# Side-chain swaps in a minibinder against a Bacteroidota TonB-dependent receptor

The surface in question, on a TonB-dependent receptor from Bacteroidota, is a patch of strands and neighbouring loops with a little helix. It mixes hydrophobic side chains with polar and charged groups. The target sequence may represent just one domain of the receptor.

Target sequence: MKKNLLFTCTLLLPLMLFAQQTGATFKNGLDSLVFINGKAVFCLTGFAGLSTAQVGEGSYEQVDHFLLIKTSDYSGPKSAYQPIKGSTNDSCLVKVVGSDNYPLQNILVEARTKSDKVLEGKVSGDDGKAWFKDNDKLEKITVSAMGYDAITIDHTLGKHYLVTMTENNIIENSTVVFSIRTVDDETISLLLLTDDFKESKNRLSDLQKLEKKIRKRNLLEKRLKKVYVPYVRKM

The starting binder, a helical design of 76 residues: MEEEFEKILKRFPADQIFAKLLAAGDVDPESVRRIYELIKEKGGRLTKDMIKSILIEVLGEDKGNDAFEKLLKSLE

This is the structural model for those sequences.
């Protein structure tokens, strides 16, 4: 079985040649697509109906004008939690803050069983707090809101938590597909086709069908310009 | 150009809709989660008709229409 067919398509588009380079950075305001060390790293606002950024990184492959990124564990900022002291053992406090340590209100906080059955849900107040009755049925706590990196706490009876939420929609362990168009020597146009592509033996046909479907939605493409990042010396 | 911007401006970012729904406090947290999952499934910016349809699906016609009207006031 011959597996080298994909690498012989380097003649299709200037972007395909460019995407094989070891270092390229495309930006427009807060939006970026970076090719570094064999990985593609993206941070793109306005995709998937969100005003916050979609972020991801991973190995990449170009098929015709499609950029496929197999996302892995994201190395950038993620939501996190740590235990904190509480005043009682019959309740569980969850305090939610942003990366600036300010309380975040309007965050969904859900108490769950081991099997993910929701026991109780609450919305954080202006002090960022939500509390639950603490008992042996409470085994997980999920903290989520759209535009934030959701997190699950593995709860231990008597524990209380500080949760720091990151304002990104992190895409991990899936195949993200962009349709890429070269506008000029330094400018590309990106359209997100899917954040969860299911590969098959007829990938190009599937990608073409997907693009036709997505383009009917008249979504705005993102234009990014190549930038030259100064060499950063390690001191 | 401008026509494409106007089409996009007629749609609402899902995270802004979700935040306003939570801030209103009129929908219980379990229903908010179901709405969140339906919005995520759509995968794009939401029209007023899509928002209304989702709210009716989760809350029923009476409560869904009521929630939609309250949400519209906070958007406009």

All structures and outcomes here are a computational model's opinion of the interface, and none is an experimental measurement. Each mutant is built on the best design so far, the incumbent, and compared with it. Swaps are always in the binder, which at the outset cannot be placed on the target with any confidence.

## 1. Gln16Asn

Gln16 sits in helix 2, with no assignable contacts because the starting pose is uncertain. With Gln16Asn, the binder ends up binding worse in the prediction.

The mutant has no reliable pose either, so contacts cannot explain why the shorter amide does less well. The starting design stays.

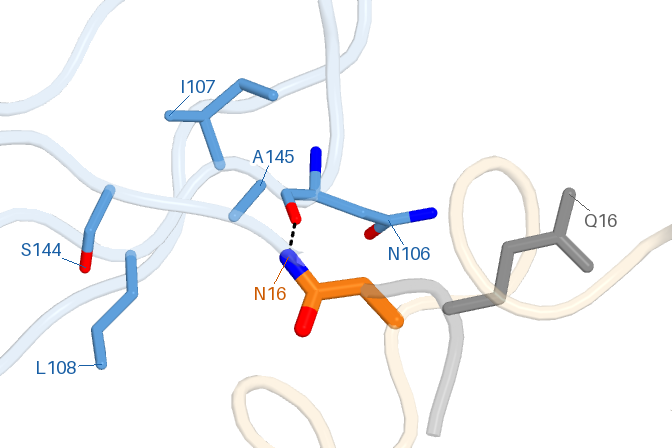
Gln16Asn with the two binders superimposed, showing the old side chain in gray, the new one in orange, and target Asn106, Ile107, Leu108, Ser144 and Ala145 in blue. Only one of the repeated predictions is pictured each time, with dashes for its possible hydrogen bonds; the text goes by what most predictions agree on, which may be fewer bonds.

## 2. Ile8Val

Ile8, in helix 1, likewise has no known partner on the target. Next to the incumbent, the Ile8Val mutant is predicted to bind worse.

Its placement remains uncertain. Trimming a carbon could loosen the binder's own packing, but that is only a guess, and Ile8 is kept.

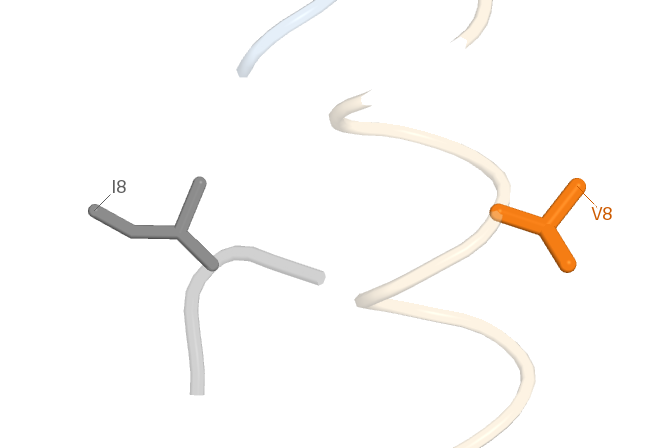
Ile8Val with the two binders superimposed and no target residue near enough to draw.

## 3. Leu21Ile and Pro29Ala

This mutant changes Leu21 in helix 2 and Pro29 in helix 3, neither of which has defined contacts. Predicted binding improves over the incumbent.

The binder now has a discernible pose, in which Ala29 rests against target Gly121 and Ile21 makes no consistent target contact. Alanine generally suits a helix better than proline, and its small methyl group may allow a close approach to the target strand. The swaps arrive together, however, so neither can claim the gain. Both are carried forward.

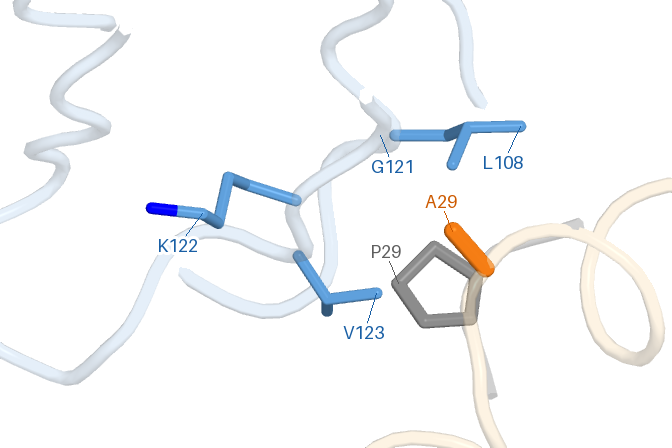
Pro29Ala beside target Leu108, Gly121, Lys122 and Val123.

## 4. Asp15Glu

Asp15, in helix 2, lies against target Leu50, Ser51 and Met146, and hydrogen-bonds to the backbone and side chain of Ser51. Asp15Glu seems to enhance predicted affinity.

Glu15 gives up Met146, keeps the other contacts, and extends its hydrogen bonding to the backbone and side chain of target Thr52. Binder Ala14 also settles against target Gly49 and Leu50, and binder Arg33 against target Leu108. The extra methylene probably lets the carboxylate engage the loop while the rest of the binder sits more comfortably. Glu15 joins the incumbent.

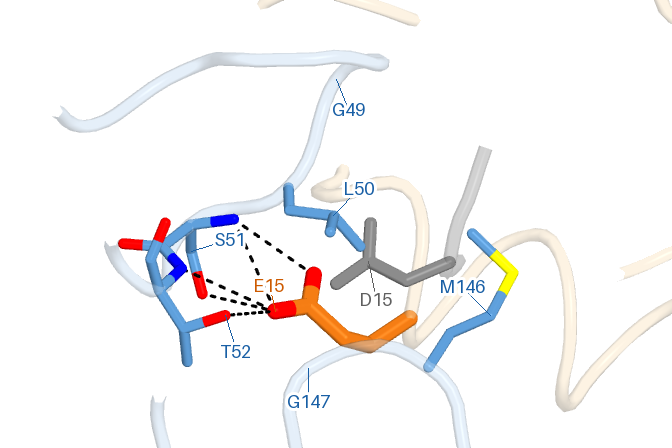
Asp15Glu with target Gly49, Leu50, Ser51, Thr52, Met146 and Gly147.

## 5. Tyr36Met

Tyr36 projects from helix 3 onto target Ala145 and Met146. With methionine in its place, the binder ends up binding better in the model.

Met36 touches the same residues, so the differences appear elsewhere. Binder Glu15 gains contact with target Met146 and Gly147, while binder Ala14 leaves target Leu50. Hydrogen bonds from binder Gly44 to target Ala48 and from binder Arg45 to target Asn218 also disappear. A slim, flexible hydrophobe plausibly fits this spot better than a rigid ring, by enough to outweigh those losses. Met36 is retained.

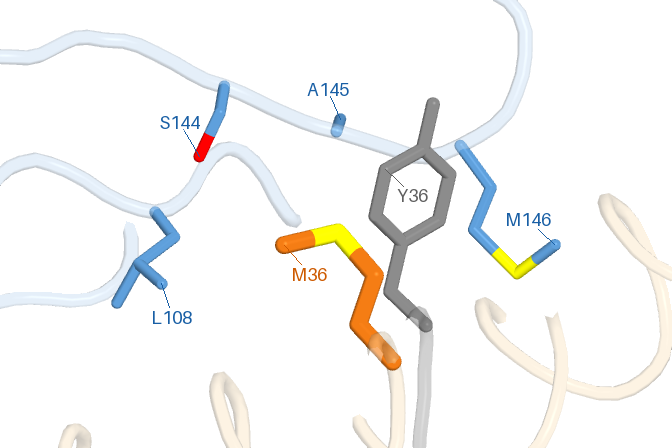
Tyr36Met with target Leu108, Ser144, Ala145 and Met146.

## 6. Ile39Leu

Ile39, a turn further along helix 3, leans on target Met146. Compared with the incumbent, the Ile39Leu mutant is expected to bind about equally well.

Leu39 meets the same methionine, which suggests that the branching of the aliphatic side chain matters little here. The incumbent keeps Ile39.

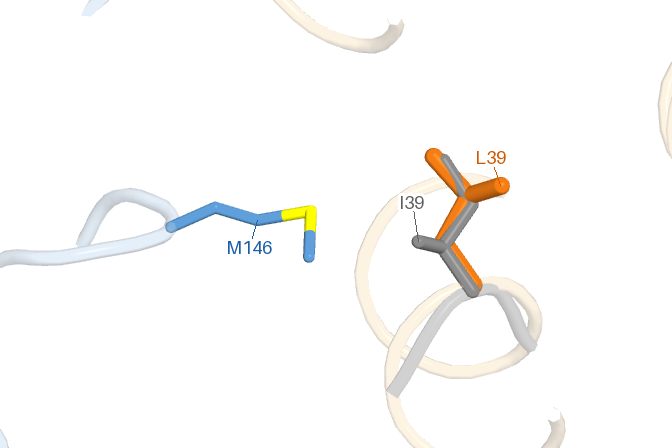
Ile39Leu next to target Met146.

## 7. Lys40Ser

Lys40, also in helix 3, is another neighbour of target Met146. On the swap to serine, computed binding holds roughly steady.

Ser40 has no lasting contact with the target. Binder Arg33 gains packing against target Glu110, and binder Glu15 loses target Gly147. Lysine apparently contributes little overall, since shortening it costs so little. The swap is not adopted.

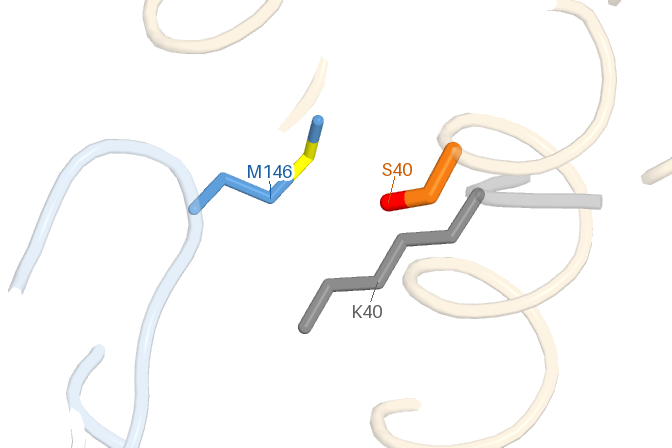
Lys40Ser shown with target Met146.

## 8. Lys40Met

The same Lys40, still against target Met146, now becomes methionine. The swap appears to raise modelled affinity.

Met40 reaches target Ala48 and Leu50 as well as Met146. Binder Ala14 regains target Leu50 and binder Arg33 meets target Glu110, although binder Glu15 loses target Gly147 and its hydrogen bonds to Thr52. Methionine offers roughly the length of lysine without the charge, so it likely covers nonpolar surface that lysine suits poorly and serine cannot reach. This mutant becomes the incumbent.

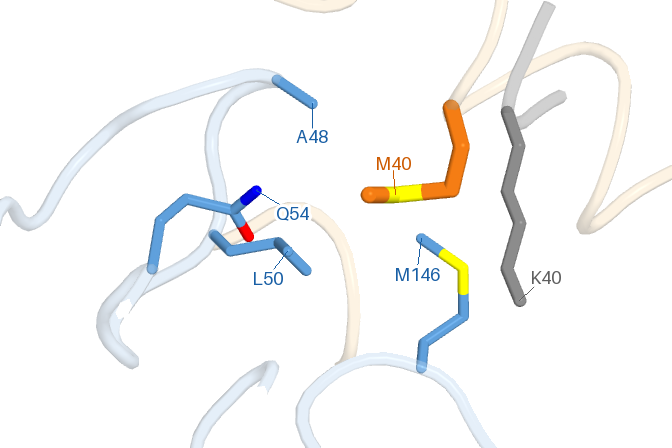
Lys40Met with target Ala48, Leu50, Gln54 and Met146.

## 9. Met36Trp

Met36 of helix 3 now nestles among target Leu108, Ala145 and Met146. With tryptophan there, the binder ends up with far worse predicted binding.

The model can no longer settle on a pose. The likely cause is that the bulky indole does not fit and holds the helix off the surface, which would agree with methionine outperforming tyrosine at this position. Met36 stays.

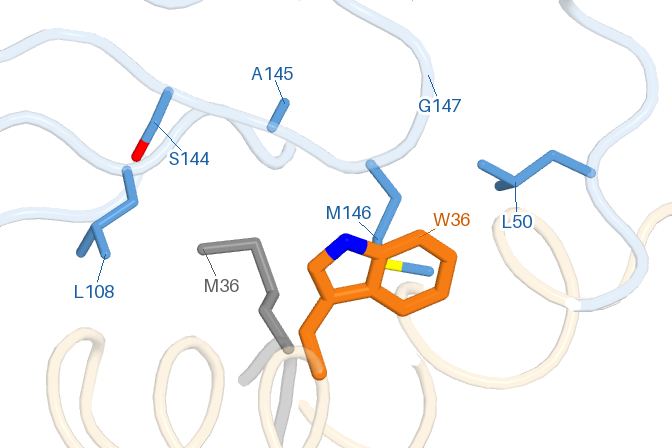
Met36Trp overlaid on the incumbent's pose, with target Leu50, Leu108, Ser144, Ala145, Met146 and Gly147.

## 10. Pro13Thr and Ala19Lys

Pro13, in the loop before helix 2, touches target Ser51, while Ala19, within that helix, only grazes target Asn106. Next to the incumbent, this double mutant is predicted to bind worse.

Thr13 and Lys19 make much the same contacts as their predecessors. Binder Glu15 recovers its hydrogen bonds to target Thr52, and binder Ala14 loses target Leu50. These shifts do not clearly explain the decline, which could reflect a floppier loop or the added charge. Both swaps are dropped.

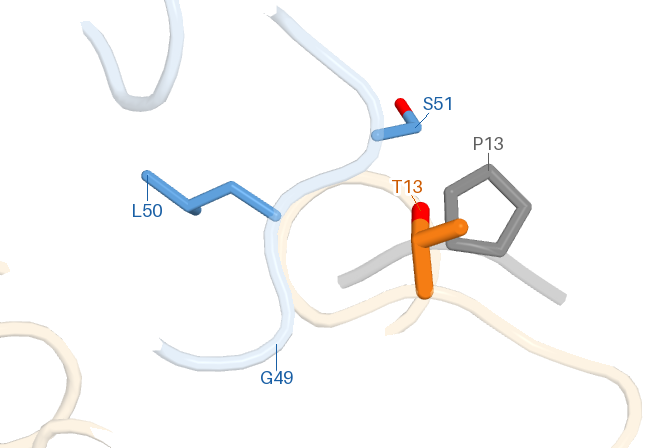
Pro13Thr beside target Gly49, Leu50 and Ser51.

## 11. Lys10Glu and Ala14Asn

Lys10, in helix 1, has no regular partner on the target. Ala14, in helix 2, contacts target Gly49 and Leu50 and shares a backbone-to-backbone hydrogen bond with Gly49. With both swapped, predicted binding stays about level with the incumbent.

Glu10 also remains unengaged. Asn14 preserves the Gly49 interactions and trades the Leu50 contact for a hydrogen bond to the backbone of target Ala48. That may be an even exchange, or the two swaps may offset each other. The incumbent is unchanged.

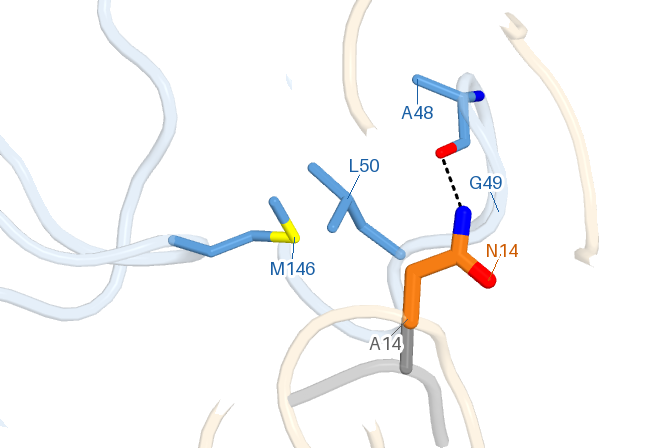
Ala14Asn with target Ala48, Gly49, Leu50 and Met146.

## 12. Glu15Phe and Arg33Phe

Glu15, in helix 2, hydrogen-bonds to target Ser51 and packs against Leu50, Ser51 and Met146. Arg33, in helix 3, lies across target Leu108 and forms a salt bridge with target Glu110, close to the like charge of target Arg112. Changing both to phenylalanine seems to diminish predicted affinity drastically.

No dependable pose remains. Phenylalanine can replace neither the side-chain hydrogen bonds nor the salt bridge, so both helices probably lose a polar anchor, though the damage cannot be apportioned between them. Neither swap is kept.

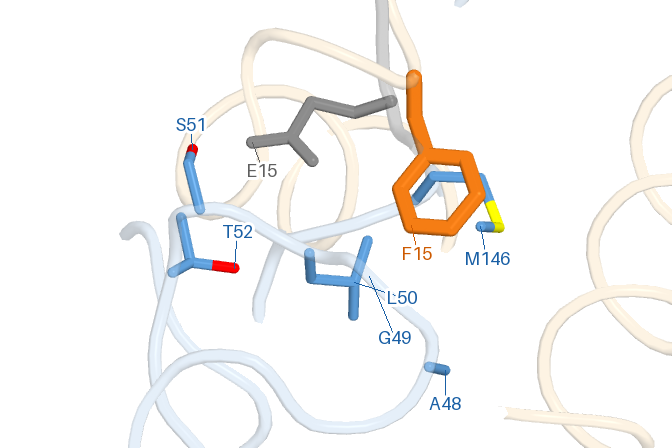
Glu15Phe overlaid on the incumbent's pose, with target Ala48, Gly49, Leu50, Ser51, Thr52 and Met146.

## 13. Glu15Pro

Here only Glu15 changes, with its hydrogen bonds to target Ser51 and its contacts with Leu50 and Met146. With proline, the binder ends up binding worse in the model.

Pro15 lies against different target residues: Gly147, Tyr148 and Glu167. Binder Pro13 loses target Ser51 and binder Ala14 loses target Gly49, while binder Ala29 picks up target Lys122. Without the carboxylate, the start of helix 2 appears to slip off its target loop. Glu15 stays.

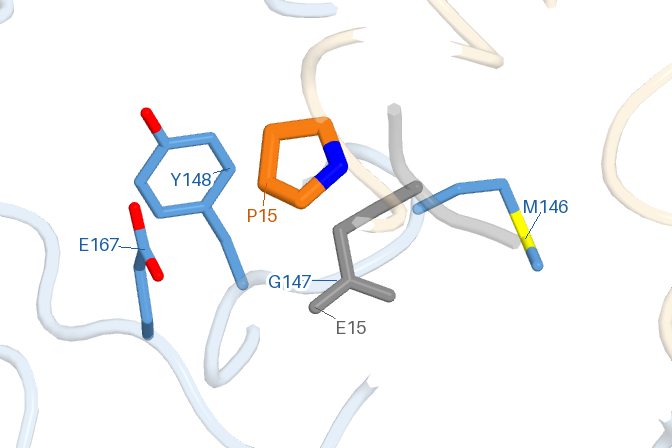
Glu15Pro with the two binders superimposed, near target Met146, Gly147, Tyr148 and Glu167.

## 14. Glu15Thr

Glu15, the partner of target Ser51, is now swapped for a short polar residue. Relative to the incumbent, the Glu15Thr mutant is computed to bind worse.

Thr15 also moves to target Gly147, Tyr148 and Glu167, and binder Pro13 and Ala14 lose the same loop contacts. Such similar behaviour from threonine and proline points to the missing glutamate as the cause, and a short hydroxyl side chain seems to be no substitute. The swap is discarded.

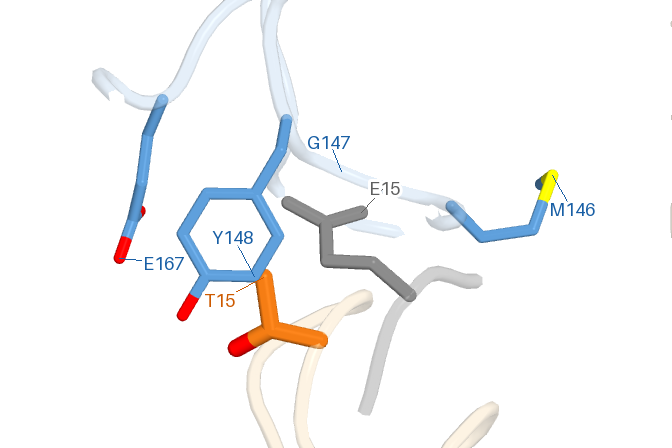
Glu15Thr with the two binders superimposed, near target Met146, Gly147, Tyr148 and Glu167.

## 15. Ala14Asn and Phe18Tyr

Both positions are in helix 2, where Ala14 sits on target Gly49 and Leu50 and Phe18 on target Met146. Modelled binding improves over the incumbent.

Asn14 again hydrogen-bonds to the backbone of target Ala48 and Gly49, and Tyr18 covers target Ala145 as well as Met146. Binder Ala29 gains target Lys122, binder Arg33 loses its packing against target Glu110, and binder Met40 lets go of target Ala48 and Leu50.

Ala14Asn made little difference alongside Lys10Glu, which hints that the broader coverage by tyrosine matters. Phe18Tyr is never tested alone, though, so the credit belongs to the pair. Both are carried forward.

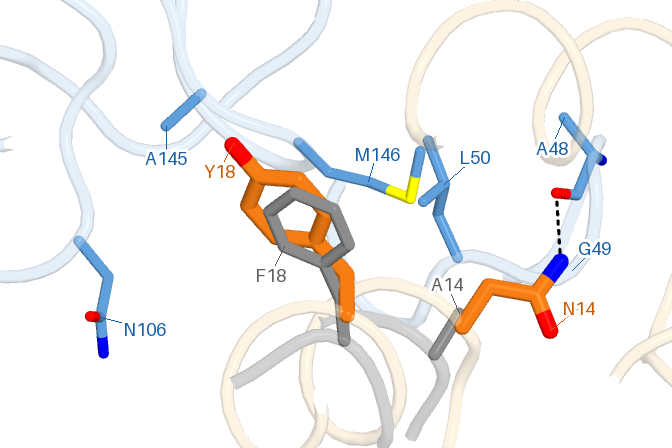
Ala14Asn and Phe18Tyr with target Ala48, Gly49, Leu50, Asn106, Ala145 and Met146.

## 16. Met40His and Gly43Glu

Met40 of helix 3 now touches only target Met146, and Gly43, in the following loop, brushes target Ala48, Gly49, Arg217 and Leu219. Together the swaps seem to leave predicted affinity intact.

His40 just reaches target Asp195, and Glu43 skims target Ala48, Leu193, Ile214 and Arg217. Hydrogen bonds form from binder Glu15 to target Thr52 and from binder Tyr18 to the backbone of target Asn106, while the backbone of binder Glu41 loses target Arg217. Gains may balance losses, and Met40 may matter less now that its contacts have narrowed. Neither swap is adopted.

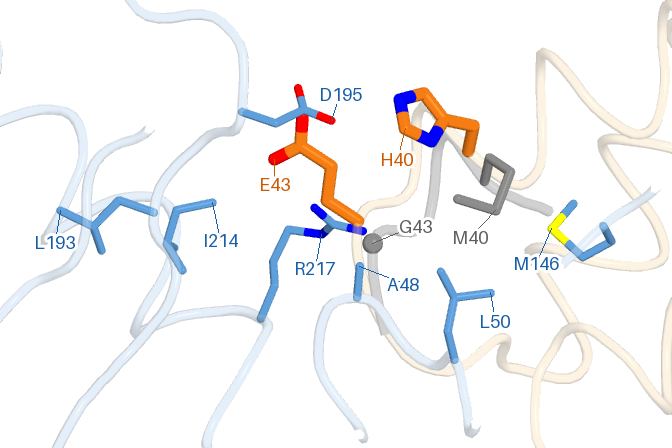
Met40His and Gly43Glu with target Ala48, Leu50, Met146, Leu193, Asp195, Ile214 and Arg217.

## 17. Leu22Ala and Lys42Ser

Leu22, in helix 2, rests on target Asn106, and Lys42, in helix 3, hydrogen-bonds through its backbone to target Arg217. With both shortened, the binder is predicted to end up binding about as well as before.

Ala22 and Ser42 preserve those interactions. Binder Tyr18 gains a hydrogen bond to the backbone of target Asn106, and binder Val32 loses target Leu108. Neither long side chain looks essential, as one would expect at position 42, where the backbone makes the contact. The incumbent stands.

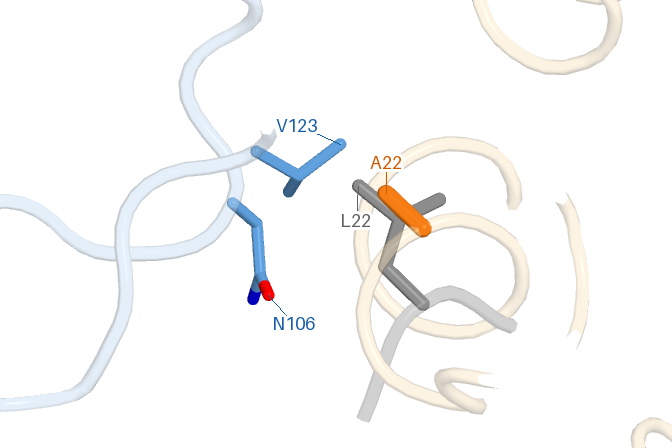
Leu22Ala beside target Asn106 and Val123.

## The best design and what this target wants

The best design overall is mutant 15, which carries Ala14Asn, Asp15Glu, Phe18Tyr, Leu21Ile, Pro29Ala, Tyr36Met and Lys40Met. Its predicted binding is far better than that of the start, and its interface is modelled with confidence.

Final sequence: MEEEFEKILKRFPNEQIYAKILAAGDVDAESVRRIMELIMEKGGRLTKDMIKSILIEVLGEDKGNDAFEKLLKSLE

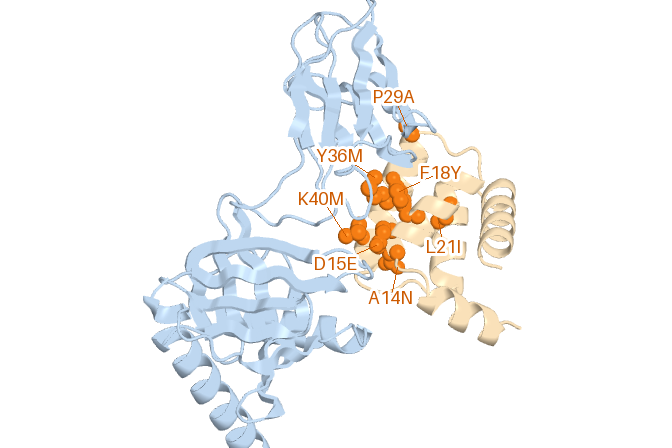
The whole final complex, with the target in pale blue, the binder in pale orange and the side chains that differ from the start as orange spheres.

The predictions favor a polar grip on the target loop from Ala48 to Ser51. Glutamate at binder position 15, hydrogen-bonded to target Ser51, does better than aspartate, proline or threonine. Beside it, binder Asn14 bonds to the loop's backbone, and binder Pro13 and Arg45 add packing. Extra hydrogen bonds to target Thr52 come and go without tracking the outcome.

They also favor well-fitted hydrophobic cover around target Leu108, Ala145 and Met146. On the binder, that means flexible methionine at 36, isoleucine or leucine at 39, and tyrosine at 18, the last supported only in combination with Asn14. Methionine beats lysine at 40, although it looks replaceable in the final background.

Along the target strands, the favored design places small Ala29, introduced together with Ile21, against target Gly121 and Lys122. Binder Val32 meets target Leu108 and Val123, and binder Arg33 pairs with target Glu110. Binder positions 41 and 42 hold target Arg217 through their backbone, and positions 22 and 42 tolerate smaller side chains.

The changes to avoid, according to the predictions, are a large aromatic ring at binder position 36 and loss of the carboxylate at 15, particularly when Glu15 and Arg33 both give way to phenylalanine.